Sequence changes in a helical minibinder directed against ribonuclease VapC

VapC is a bacterial ribonuclease that acts as the toxin in VapBC toxin-antitoxin systems. The site considered here was largely helical, with aromatic and aliphatic side chains lying among charged and polar ones.

The target sequence was: MTVLDASAVLAWLKAEPGAEQVQAALDRGDAVISAVNLAEVLSRFQDAGHDLRAVAQDLEVSGLRTLAFDREGAVESGVLRDVTRAAGLSLGDRACLALGQALGRPVLTADRAWATLGLPGEVTVIR

The 64-residue starting minibinder was: MKKISEEEIKKIEEAFLEYLKKGDYDILILFFISVQKRFKNSDDEKARKVLRKFRLFIRFMKIN

Backbone model:
Amino acid sequence: MTVLDASAVLAWLKAEPGAEQVQAALDRGDAVISAVNLAEVLSRFQDAGHDLRAVAQDLEVSGLRTLAFDREGAVESGVLRDVTRAAGLSLGDRACLALGQALGRPVLTADRAWATLGLPGEVTVIR
Amino acid sequence: MKKISEEEIKKIEEAFLEYLKKGDYDILILFFISVQKRFKNSDDEKARKVLRKFRLFIRFMKIN
């Protein structure tokens, strides 16, 4: 499995450089996203609520699997706050990292600030 | 029904991404409509996935 943050999905939607790595994960069928980060992606669409359900369905058909943000993820997101503060990572960013740690799987991001984190686990900046 | 090769689908995807990068929403819509007509009667799952992807990208571009 490959964990995507919101910025990676948005880069894919904009066809920015590095989007091909996101497309490859989607094509392999091993792309996952935290529900927190999916909410951030969906917030970038202007559509009414039922249109956002259609958007979520299209993302799923494209190969994006959503995983719940649970209590363990919330705890680890809190733990990550101190070590990620200098890079300015949001709660959503930490939820993504927490998911990657829980799964023992790589994280893809388009945010260059993540390259400086020095955390255990694999983080790839796609740009 | 016309058969749609994987090679043709790949070329259509590449053309769509090129138009998307240029940022011309009107041209991209016209291209999408032509692709919808080309794929209309296809039972090919890959062709249907490509159309859903294109719709997703167009919706995002319209708003952002």

All structures and effects on binding came from computation, and none from experiment. In the starting model, the binder met VapC mainly through its third helix, placing L56 and F60 against a hydrophobic patch that included target W12, L13 and F45. Each step was compared with the parent sequence, meaning the best design found up to that point.

The first step made the mutation K53→Q in helix 3, where the lysine lay against target W12 and hydrogen-bonded to target Q23. The predicted consequence was weaker binding, and the parent sequence was kept. The variant could not be placed reliably on the target, so no contacts were available to explain the loss.

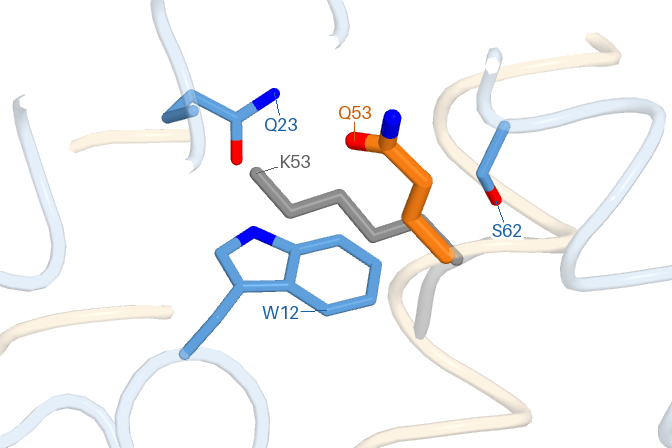
Binder mutation K53→Q, with the old side chain in gray, the new one in orange, and target W12, Q23 and S62 in blue. Here and below, any dashes link polar atoms that lie close in one sampled model; the text counts only contacts that most of the models share.

The second step introduced K49→S/F57→Y/N64→A. In helix 3, K49 had touched target V61 and F57 had covered target W12 and L13, while the terminal N64 had hydrogen-bonded to the side chain and backbone of target R44. The combination was computed to be highly detrimental to binding and was discarded. No dependable complex emerged. Removing the amide that engaged R44 may have contributed, but the three effects could not be separated.

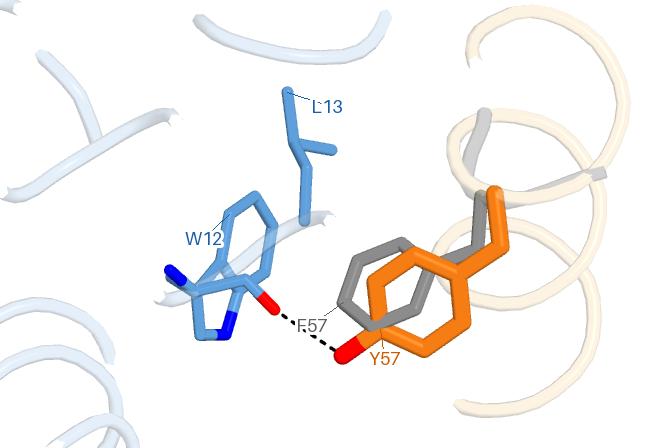
Binder mutation F57→Y beside target W12 and L13.

The third step altered helix 3 with R52→Q/K53→R/R59→M/F60→L. R52 had formed a salt bridge with target D58 and touched V61, K53 had met target W12 and Q23, and R59 had only grazed target F45, A54 and D58. F60 had nestled among target L10, L13, K14, R44 and F45. Relative to the parent sequence, predicted binding was far worse, and the set was rejected. The binding geometry was uncertain, although a smaller side chain at 60 and the loss of charge near D58 were both plausible costs.

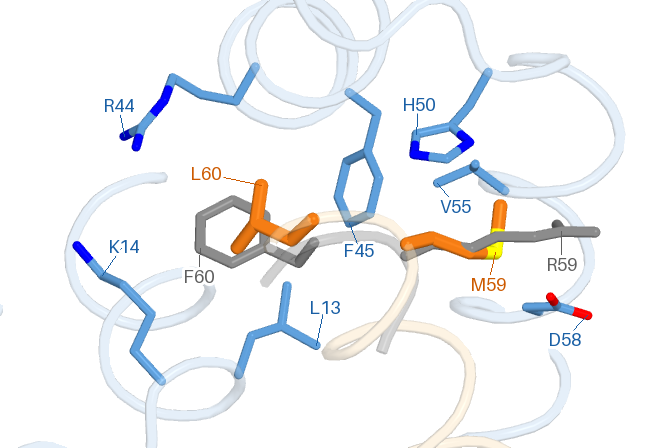
Binder mutations F60→L/R59→M with target L13, K14, R44, F45 and D58.

The fourth step combined L17→K/K49→R/K53→Q/F57→W. L17, in helix 1, had brushed target A15, and the other three residues held their starting contacts with target V61, Q23, W12 and L13. With these mutations, the binder was expected to bind much less tightly, and none was retained. Without a trustworthy structure the cause stayed open, though the set included K53→Q, already unfavorable by itself in this parent.

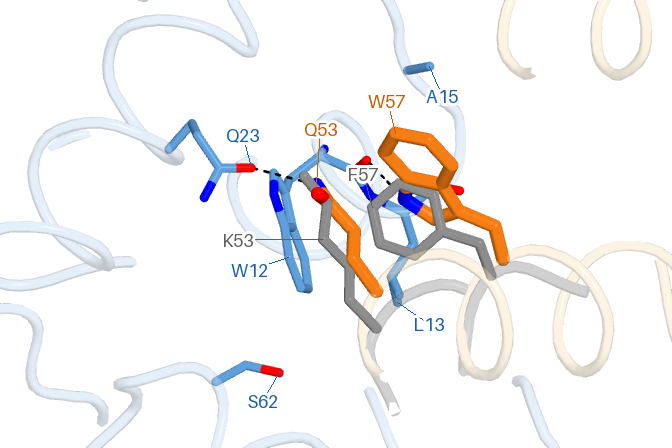
Binder mutations F57→W/K53→Q near target W12, L13, A15 and Q23.

The fifth step tested L56→K. This helix 3 leucine sat centrally in the interface, against target W12, L13, F45, D58 and L59. The prediction was that the mutation greatly weakened binding, so leucine stayed. No convincing arrangement of the complex was found. A likely reason was the cost of stripping water from a charged group in mostly nonpolar surroundings, even with D58 nearby.

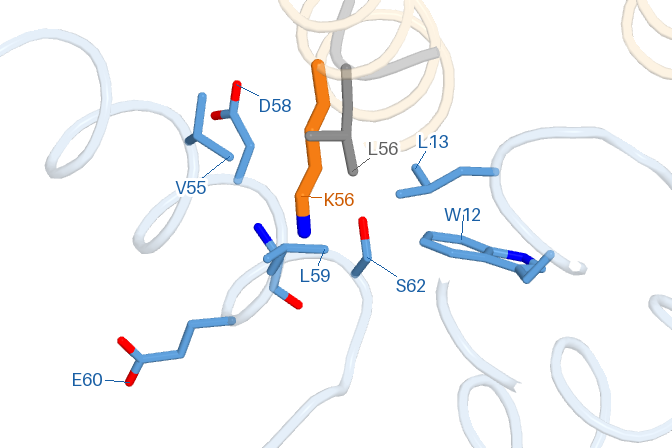
Binder mutation L56→K, overlaid on the parent pose, with target W12, L13, D58 and L59.

The sixth step made I63→A at the end of helix 3, where the isoleucine rested on target F45. Binding was expected to rise, and the variant became the parent sequence. Alanine still reached F45, and binder R59 now settled against that ring too. This suggested that a methyl group sufficed here, and that the branched side chain had hindered the approach of the preceding helical turn.

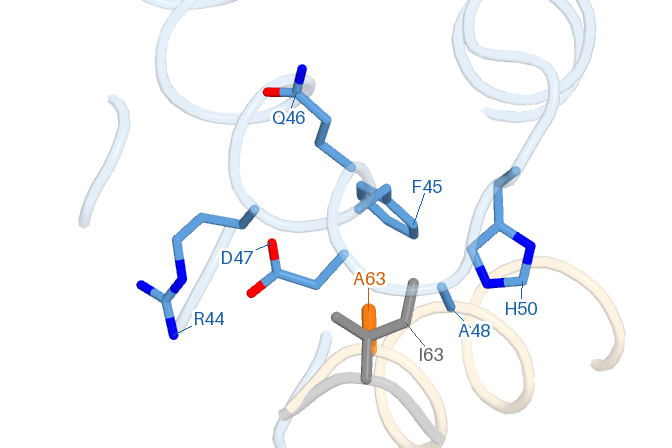
Binder mutation I63→A with target R44, F45, A48 and H50.

The seventh step introduced L56→A, shortening the leucine that contacted target W12, L13, F45, D58 and L59. The computed consequence was greatly weakened binding, and the mutation was not adopted. The variant had no well-defined position on the target. In this parent, the interface apparently depended on the nonpolar surface that the leucine buried.

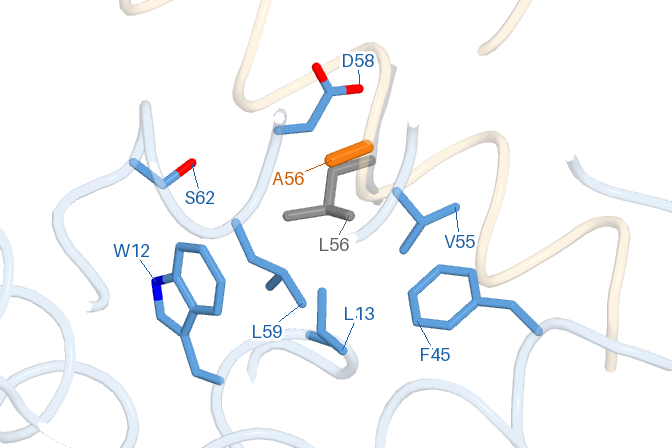
Binder mutation L56→A, overlaid on the parent pose, with target W12, L13, F45 and L59.

The eighth step examined R52→H, replacing an arginine that lay along target D58 and V61 and formed a salt bridge with the former. For modelled binding, the mutation was roughly neutral, and the parent sequence was unchanged. Histidine hydrogen-bonded to D58 and kept the contact with V61, so a hydrogen bond seemed an adequate substitute for the ion pair.

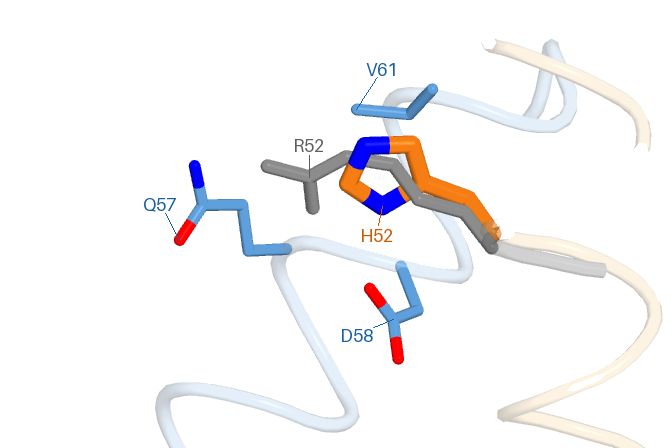
Binder mutation R52→H beside target D58 and V61.

The ninth step applied K49→A/R52→K/R55→K to helix 3. K49 by then made only marginal contact with target V61, whereas both arginines paired with target D58, and R52 also leaned on V61. Against the parent sequence, predicted binding was worse, and the set was dropped. A49 had no persistent partner, K52 merely skimmed V61, and K55 scarcely reached D58. Positive charge alone therefore appeared insufficient, perhaps because lysine lacks the flat group with which arginine grips a carboxylate, although a cost from K49→A could not be excluded.

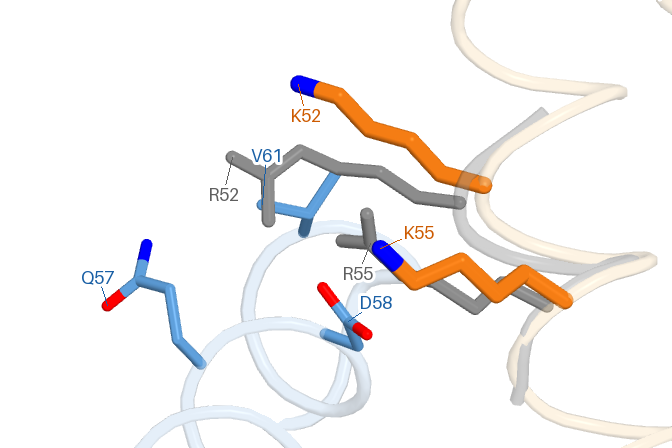
Binder mutations R52→K/R55→K beside target D58 and V61.

The tenth step brought together E13→R/R52→H/K53→Q/K62→E. Neither E13 in helix 1 nor K62 in helix 3 had a stable target contact, while R52 engaged target D58 and V61, and K53 engaged target W12 and Q23. The resulting binder was expected to bind more tightly, and all four mutations entered the parent sequence. R13 lay against target Q23 and formed a salt bridge with D27, and E62 touched and hydrogen-bonded to target H50. H52 behaved as in the eighth step. Q53 kept the lysine's partners and added contact with target S62, including a hydrogen bond to its backbone, while binder K49 reached S62 and the backbone of target L26. Since R52→H alone had been neutral and K53→Q alone unfavorable, the new peripheral contacts were a plausible, though unisolated, source of the gain.

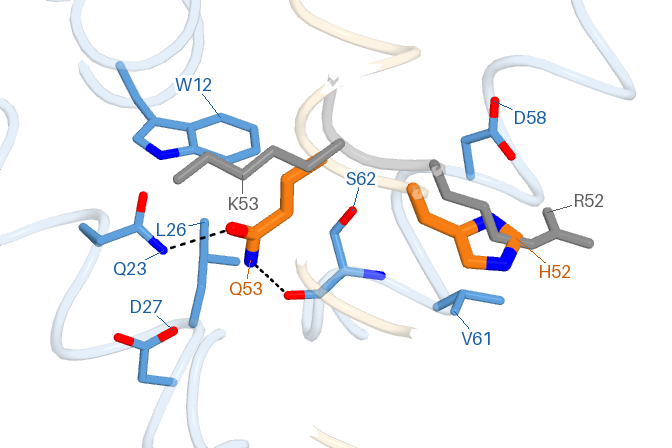
Binder mutations K53→Q/R52→H with target W12, Q23, D58, V61 and S62.

The eleventh step made F57→Q, exchanging the ring that covered target W12 and L13 for an amide. The calculation suggested that this strengthened binding, and it was carried forward. Glutamine stayed against L13 and hydrogen-bonded to the backbone of W12. Nearby, binder L56 traded target F45 for V55, and binder Q53 lost its hold on target S62. The benefit probably came from satisfying a polar backbone group, which the phenylalanine ring could not do.

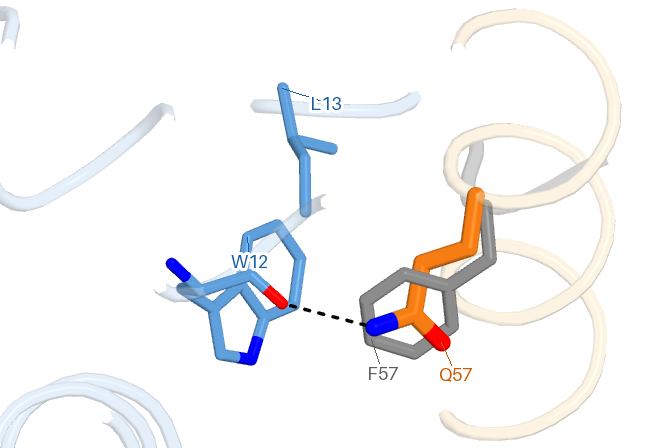
Binder mutation F57→Q beside target W12 and L13.

The twelfth step tested K21→Y/L56→W/E62→N. K21, in helix 1, had rested on target A15, L56 had contacted target W12, V55, D58 and L59, and E62 had bonded to target H50. Modelled binding fell sharply, and the parent sequence stood. No reliable complex was obtained. Tryptophan may have been too bulky for the central position, but the other mutations could also have contributed.

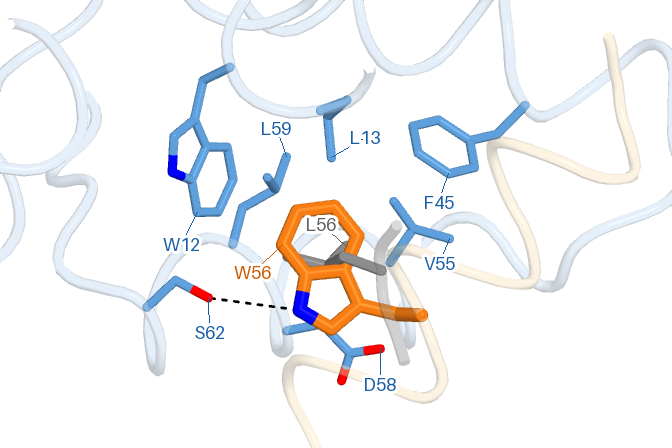
Binder mutation L56→W among target W12, V55, D58 and L59.

The thirteenth step introduced K49→A/L56→M/A63→Q. K49 had touched target S62 and hydrogen-bonded to the backbone of L26, L56 had occupied the same central patch, and A63 had met target F45. The predicted consequence was much weaker binding, and the mutations were set aside. A49 made only glancing contacts, and M56 kept target W12, D58 and L59 but not V55. Q63 hydrogen-bonded to target H50 and, through its own backbone, to target Q46. Binder H52 gained packing against D58, but binder R59 and E62 lost their hydrogen bonds to H50. The glutamine may thus have made its contacts at its neighbors' expense.

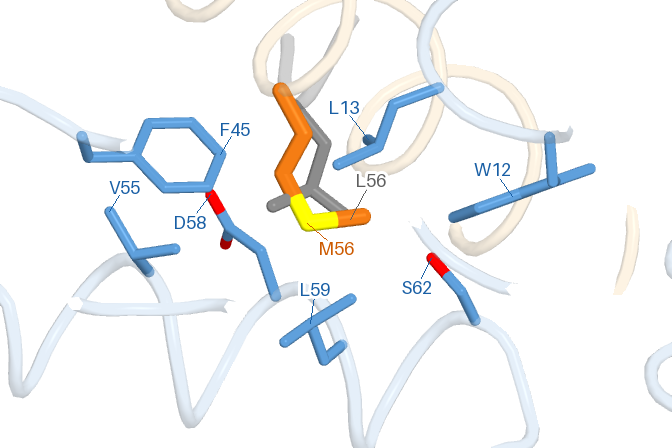
Binder mutation L56→M among target W12, V55, D58 and L59.

The fourteenth step combined R13→E/L56→R/R59→Y. R13 had paired with target D27, and L56 had lain against target W12, V55, D58 and L59. R59 had contacted target F45 and H50 and formed a salt bridge with D58. The set was predicted to be severely detrimental to binding and was not kept. Although no credible structure resulted, the chemistry suggested several penalties, since the mutations removed salt bridges, put an acid near D27 and brought a charge into the hydrophobic patch.

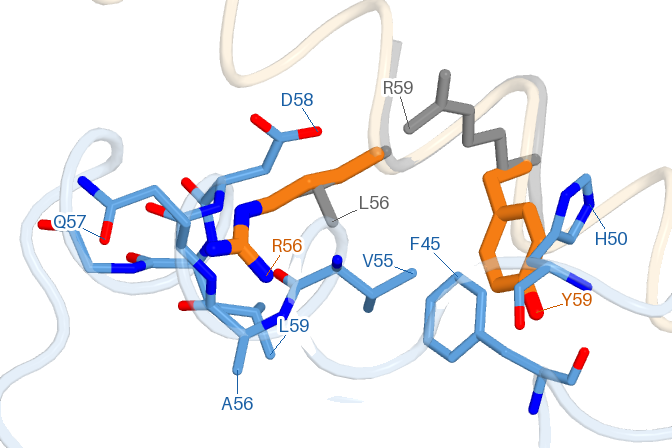
Binder mutations L56→R/R59→Y, overlaid on the parent pose, with target F45, H50, V55, D58 and L59.

The fifteenth step applied Y19→K/K21→R/L56→A. In helix 1, Y19 had no lasting target contact and K21 touched target A15, while L56 still met target W12, V55, D58 and L59. Compared with the parent sequence, computed binding was better, and all three mutations were adopted. K19 made no steady contact, R21 kept A15 and added a hydrogen bond to its backbone, and A56 only brushed the patch. Binder H52 and R55 now packed against target D58, and the backbone of binder Q53 bonded to target S62. The contrast with the seventh step suggested that the polar contacts acquired since then had made leucine dispensable, perhaps letting the helix settle closer over alanine. No single mutation could be credited.

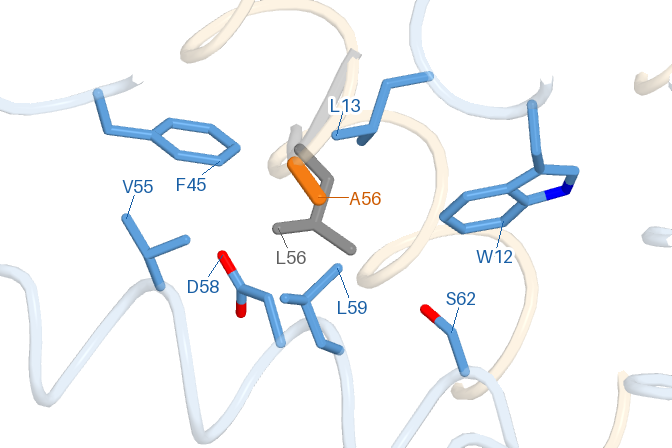
Binder mutation L56→A with target L13, F45, D58, L59 and S62.

The sixteenth step examined R59→S. The arginine lay against target F45 and H50, bonded to H50 through its own backbone, and formed a salt bridge with target D58. With serine, the binder was expected to bind about as tightly, so the parent sequence kept arginine. Serine preserved everything except the salt bridge, which apparently added little, possibly because binder R55 already paired with D58.

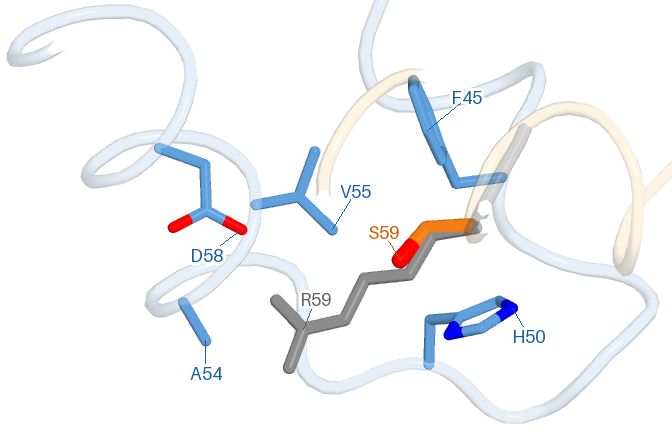
Binder mutation R59→S near target F45, H50 and D58.

The best design overall came from the fifteenth step and carried E13→R/Y19→K/K21→R/R52→H/K53→Q/L56→A/F57→Q/K62→E/I63→A. Its interface was modelled with confidence, and its predicted binding was far better than that of the starting design.

Its sequence was: MKKISEEEIKKIREAFLEKLRKGDYDILILFFISVQKRFKNSDDEKARKVLHQFRAQIRFMEAN

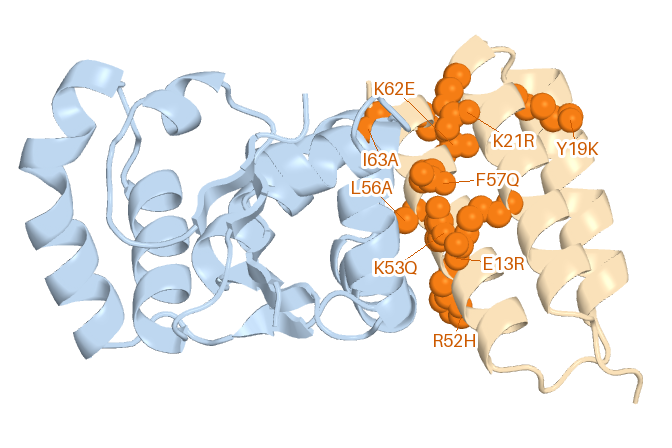
The whole final complex, with VapC in pale blue, the binder in pale orange, and side chains that differ from the start as orange spheres.

Taken together, the predictions favored a binder that laid helix 3 across the hydrophobic patch of VapC and secured it with polar contacts. Binder F60 remained the main nonpolar anchor, and N64 held target R44, although neither was mutated alone. Single mutations supported a small side chain at binder position 63, against target F45, and glutamine at 57, within reach of the target W12 backbone. Target D58 was served by arginine at 55 and arginine or histidine at 52, whereas position 59 accepted arginine or serine. Favored only within combinations were arginines at 13 and 21, facing target D27 and A15, glutamine at 53, facing target Q23, and glutamate at 62, facing target H50. Lysine was retained at 49, by the target L26 backbone.

The predictions disfavored replacing both arginines at 52 and 55 with lysine, and every variant with lysine, arginine, tryptophan or methionine at 56 fared far worse, though only lysine was tested alone. Alanine at 56 and glutamine at 53 were each unfavorable alone in an early parent yet present in the best design, so their predicted value appeared to depend on the contacts around them.